# Tuning a nanobody against a sigma-70 region 4 domain protein

The starting design is a nanobody that lays all three CDR loops across a largely helical, highly charged surface. Its target is an RNA polymerase sigma factor 70 region 4 type 2 domain-containing protein from a Bacillota bacterium. Nobody has measured binding here: every structure and outcome is a computer prediction.

Target sequence: MKVLKHIKKYVEGELFNYPIYKEALLQIKENTFLQQSANNLVPATKDKVPHPFLDRSTIRMEASISAIEDVLSILPEKYRRLIELRYFRSYKVGQVVDELDICVRNFFNYRDEAISFFAVRFGLI

Starting nanobody: QVQLQESGGGLVQAGGSLRLSCTASGRAVIDFSIGWFRQAPGKDREFVAAIMPRNDSTDNAGSVKGRFTISRDNAKNTVYLQMNSLKPEDTAVYYCAANRYGMSPRSQDYDYWGQGTQVTVSS

Predicted complex (target, then binder):
Amino acid sequence: MKVLKHIKKYVEGELFNYPIYKEALLQIKENTFLQQSANNLVPATKDKVPHPFLDRSTIRMEASISAIEDVLSILPEKYRRLIELRYFRSYKVGQVVDELDICVRNFFNYRDEAISFFAVRFGLI
Amino acid sequence: QVQLQESGGGLVQAGGSLRLSCTASGRAVIDFSIGWFRQAPGKDREFVAAIMPRNDSTDNAGSVKGRFTISRDNAKNTVYLQMNSLKPEDTAVYYCAANRYGMSPRSQDYDYWGQGTQVTVSS
């Protein structure tokens, strides 16, 4: 299935943002954990804790993180490695192809195949 | 910010079983990909198995597939490596490690490491 260019750009944007969103989520959970310890509160409201840098995008951010991790759990190792290096670890394409011992053409083919899995999971196709 | 402690290592006869534990403190283990690595004397650190954050999807090195099973107990904040049908070549120091993102067979992708536990498999 051919993925349209604007869908591809959207998916790439979410993948590039994933490490930032993941760190924000981990901080929210850590703050909730520390608050519970100090106040002896049940963690029933952790989904309602305001994000320190967000107003109304927290639900979308959490959905993006969840969807990305769901796809990573089913991707073949080579695609998972490509996504992690390129988007989560900020390797440039040349560094990724060297690390995975592939050519640039295969990098883009594998990238596009992986993106289609994310596009399906995001409900974009 | 997460601290990992391995336990459960020891001496075992070939063909035997052993369960390693990796207990986390500071952060919840469910939020990380936890991996097991091993290092035999004179060899590089070798990937053994990993588990995804939030779900039970796992990945195993070919050399241990069908013999080792990784699992997670969120209530105990612990990841286990069940090692069955042990062979002398499984002798190594076993390390658990945490990757903030996904499963990886590369030790460089793991941000936090335990101190290791020795597993020795006798003939």

Numbering runs sequentially along each chain, with no antibody scheme. The nanobody's CDR1 reaches target K22, L26, K29 and E30, while CDR2 sits against target E69, L72, S73 and R80. CDR3 spans the ground from target Y18 and P19 to the stretch between R80 and R89. Every swap is in the nanobody, and each variant is compared with the incumbent, the best design so far.

## S104F

Placed in the starting design, S104F leaves predicted binding about where it was. The CDR3 serine only grazes target E84, whereas phenylalanine rests against E84, L85 and R89. However, nanobody N99 loses its hydrogen bonds to target E84 and R89, which may cancel the benefit. The swap is not kept.

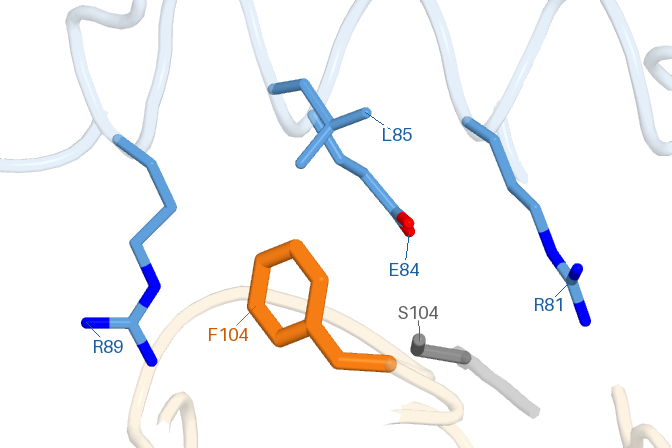
S104F beside target E84, L85 and R89, with the old side chain gray, the new one orange and target residues blue. Here and below, any dashes link polar atoms that lie close in one sampled model; the discussion ignores those that don't recur across predictions.

## D109K

For D109K, predicted binding falls short of the incumbent's. This CDR3 aspartate lies near target E84 and hydrogen-bonds to R89 through its backbone. Lysine might seem a better neighbor for E84, but the model cannot place the variant reliably, perhaps because R89 repels the new positive charge.

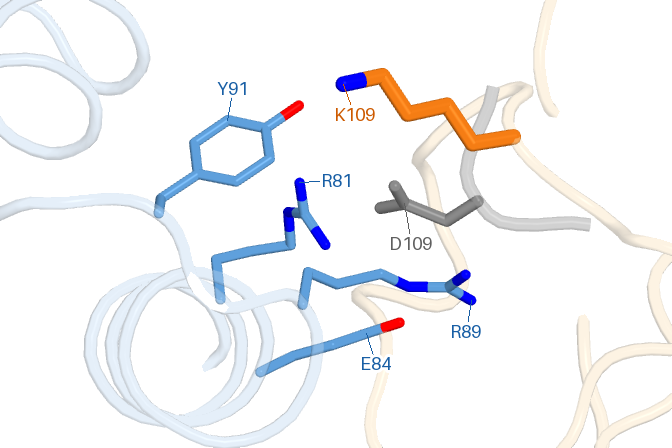
D109K laid onto the earlier design's pose, near target E84, R89 and Y91.

## Y101V

For Y101V, the model expects binding to fall. The CDR3 tyrosine nestles among target Y18, P19, F88 and R89. With valine, no dependable pose emerges; a short, branched side chain probably cannot cover that patch as a ring does.

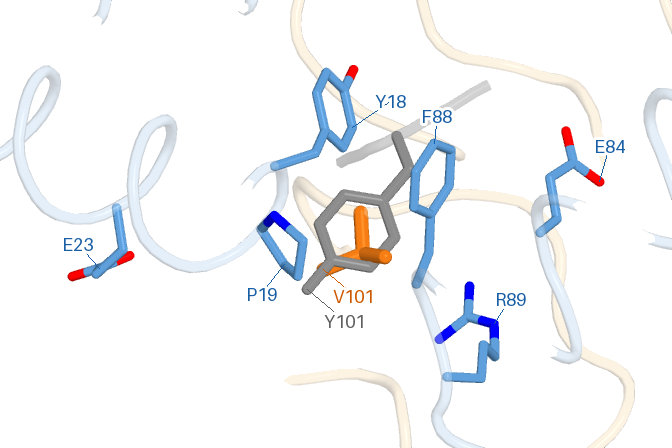
Y101V among target Y18, P19, F88 and R89.

## S57R

S57R shifts predicted binding favorably. The CDR2 serine hydrogen-bonds to the backbone of target S73. Arginine keeps that bond and also reaches the backbones of L72 and L75. Carbonyls exposed at a helix end suit its long, positive side chain, apparently enough to offset the nearby target R80. This variant becomes the incumbent.

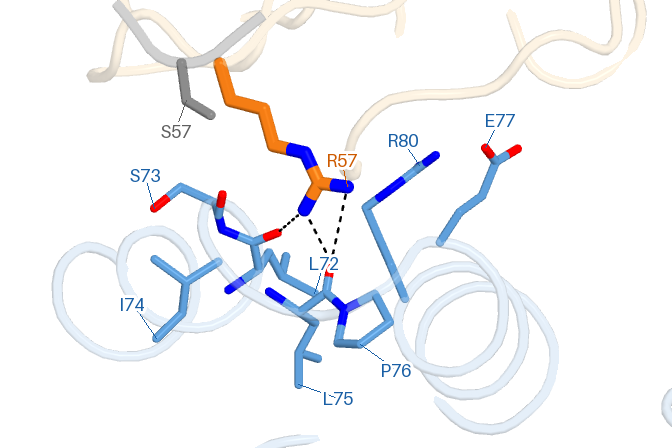
S57R with target L72, S73, L75 and R80.

## S104F alongside R57

Tried in the new incumbent, S104F brings a large loss in predicted binding. The serine now just brushes target R80, and the phenylalanine variant finds no reliable pose. The contacts do not explain why a previously neutral swap now costs so much. R57 carries forward alone.

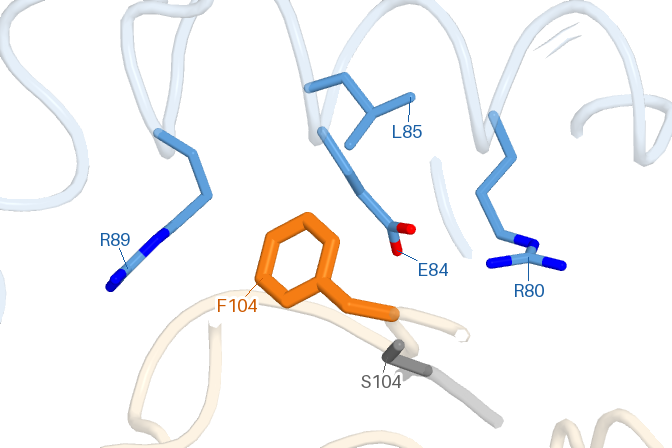
S104F near target R80, E84, L85 and R89.

## D31L and F32V

With D31L and F32V together, the model expects binding to drop. In CDR1, D31 forms a salt bridge with target K29 and a backbone hydrogen bond to K22, and both residues lean on L26. The variant's placement is uncertain. Losing the charge pair or the ring could be responsible.

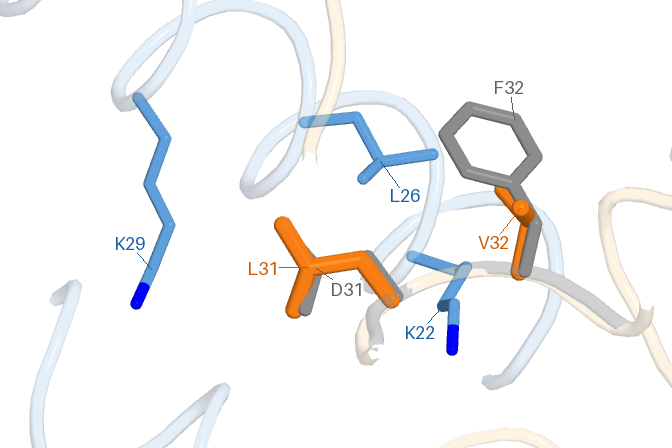
D31L and F32V facing target K22, L26 and K29.

## N99D and M103F

Combining N99D and M103F in CDR3 shifts predicted binding unfavorably. Aspartate turns the hydrogen bond to target R89 into a salt bridge. Phenylalanine keeps methionine's contacts with target R80, but the backbone bond to E84 disappears, as does nanobody R57's bond to target S73. Those losses may outweigh the new charge pair, though neither swap can be blamed alone.

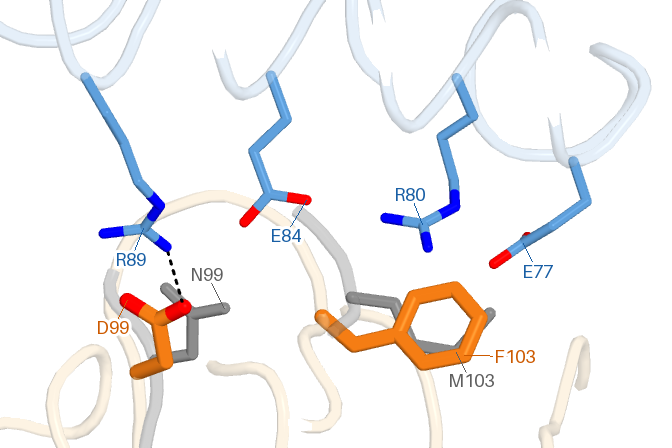
N99D and M103F with target R80, E84 and R89.

## R57N

The R57N variant shows a large predicted loss of binding and has no settled pose. Asparagine can donate hydrogen bonds, but it is neutral and probably too short to span the backbone of target L72, S73 and L75 as arginine does.

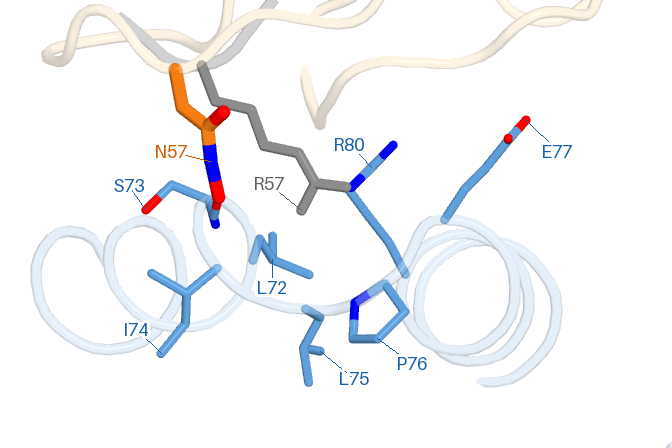
R57N beside target L72, S73 and L75.

## R27M and R54N

For R27M with R54N, the model expects binding to hold. In CDR1, methionine gives up arginine's salt bridges to target E23 and E30 and finds no lasting partner. In CDR2, asparagine replaces the salt bridge to target E69 with a hydrogen bond. Neither arginine seems essential in this setting, but the incumbent stays.

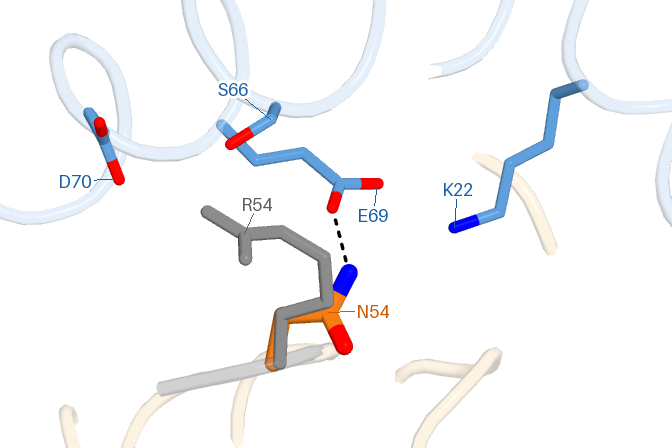
R54N near target S66, E69 and D70.

## P53Y

P53Y leaves predicted binding essentially unchanged. Proline and tyrosine both lie against target E69 from CDR2. Elsewhere, nanobody G102 gains a backbone bond to target E84 while nanobody F32 slips off L26. It looks like an even trade, and proline stays.

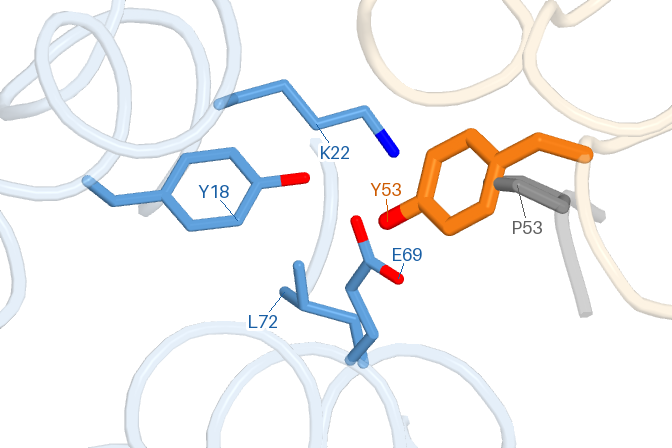
P53Y near target K22, E69 and L72.

## D109N

For D109N, the result is weaker predicted binding than the incumbent's. Asparagine hydrogen-bonds to target E84, but the backbone bond to R89 goes, and nanobody M103 no longer rests on target R80. Both replacements tried here remove the negative charge, suggesting that it helps hold the loop beside R89.

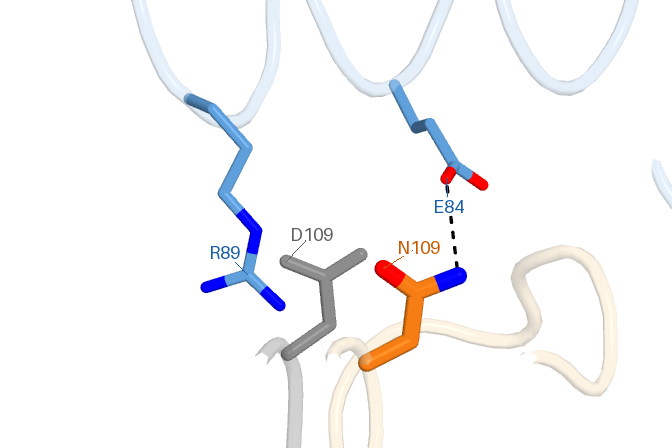
D109N with target E84 and R89.

## R100L and S104F

With R100L and S104F, the model expects binding to rise sharply. In CDR3, R100 forms a salt bridge with target E23 but sits close to the like-charged R89. Leucine removes that repulsion, settles against target K22, E23 and L26, and hydrogen-bonds to K22 through its backbone. F104 covers target E84, L85 and R89.

S104F alone fared badly in this same incumbent, so leucine seems to let the loop accommodate the ring. R100L is never tried by itself. Both swaps enter the new incumbent.

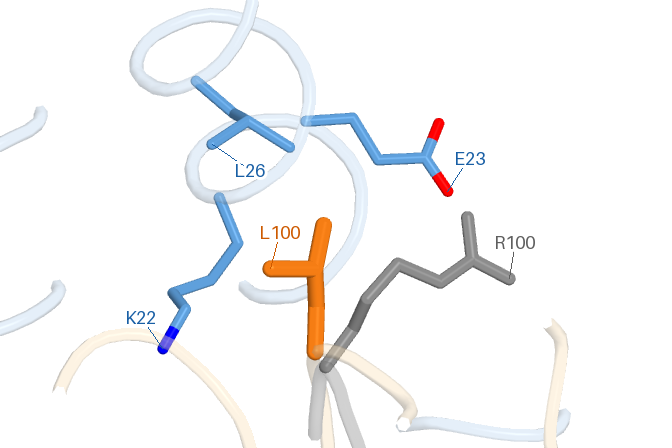
R100L against target K22, E23 and L26.

## L100A and Y101K

L100A with Y101K moves predicted binding the unfavorable way. Alanine only skims the surface leucine covered. Lysine retains target P19 but loses tyrosine's contacts with F88 and R89 and its hydrogen bond to E23. Nanobody D109 and D111 also lose bonds to target R89. The pair appears to loosen CDR3 broadly, so it is dropped.

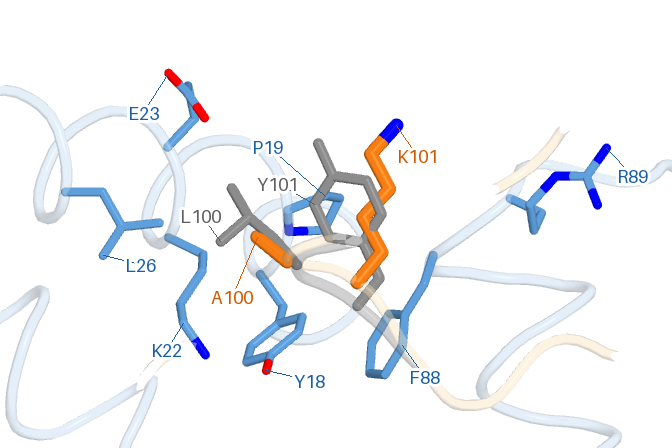
L100A and Y101K among target P19, K22, E23, L26, F88 and R89.

## R54L

For R54L, predicted binding ends up far below the incumbent's, with no trustworthy pose. Arginine pairs with target E69 despite the nearby K29. Since asparagine was tolerated in an earlier double swap, the likely need is a polar partner for E69, which leucine cannot supply.

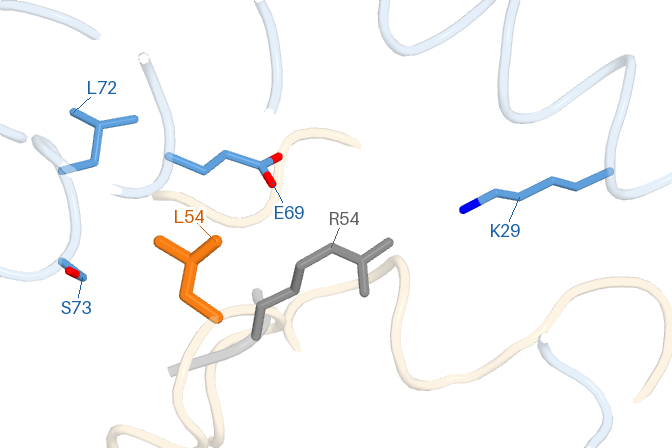
R54L near target K29 and E69.

## F104L

For F104L, the model expects binding to weaken. Leucine still touches target E84 and L85 but misses R89, and nanobody L100 loses its backbone bond to target K22. A flat ring probably suits the arginine's side chain better than a smaller aliphatic group does. Phenylalanine stays.

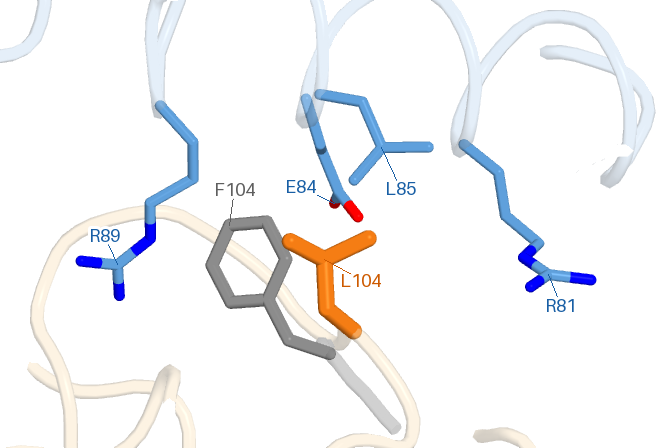
F104L beside target E84, L85 and R89.

## P105R

P105R shifts predicted binding strongly in the design's favor. In the incumbent, this CDR3 proline makes only a glancing contact with target E99. Arginine forms a salt bridge with E77 and lies along R81. Those contacts apparently outweigh the like charges of target R80 and R81, and the swap is kept.

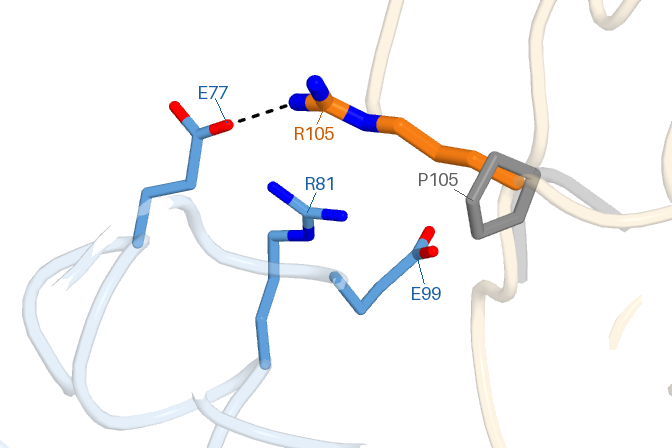
P105R with target E77, R81 and E99.

## The resulting design

The best design carries S57R, R100L, S104F and P105R. It is predicted to bind far better than the start, and the model is confident about its interface.

Final nanobody: QVQLQESGGGLVQAGGSLRLSCTASGRAVIDFSIGWFRQAPGKDREFVAAIMPRNDRTDNAGSVKGRFTISRDNAKNTVYLQMNSLKPEDTAVYYCAANLYGMFRRSQDYDYWGQGTQVTVSS

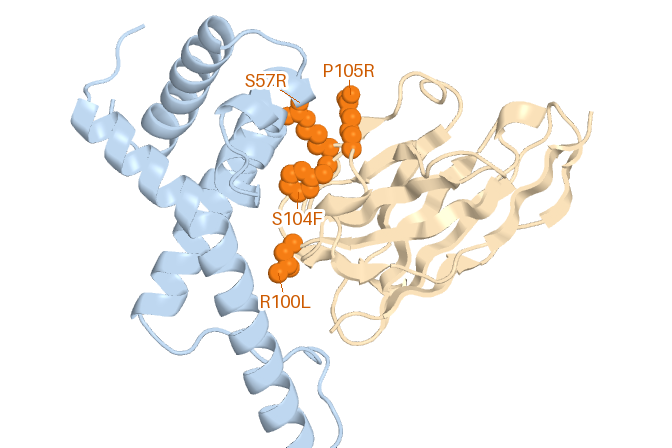
The whole final complex, with the target pale blue, the nanobody pale orange and side chains that differ from the start as orange spheres.

## What this target wants

The predictions favor a CDR3 that combines nonpolar bulk with well-placed charge. Leucine at nanobody position 100 lies against target K22, E23 and L26, tyrosine at 101 covers P19, F88 and R89, and phenylalanine at 104 spans E84, L85 and R89. That phenylalanine pays off only in the company of L100. Arginine at 105 pairs with target E77, and aspartate at 109 sits beside R89.

In CDR2, the model prefers arginine at 57 for the target backbone at L72 and L75, and a polar side chain at 54 for E69. In CDR1, D31 and F32 are best left in place, while positions 27 and, in CDR2, 53 look more forgiving.

The predictions argue against trading the rings at 101 and 104 for smaller side chains, shortening R57, removing the acid at 109 or putting leucine at 54. They also warn that one swap can fare very differently as the rest of the nanobody changes.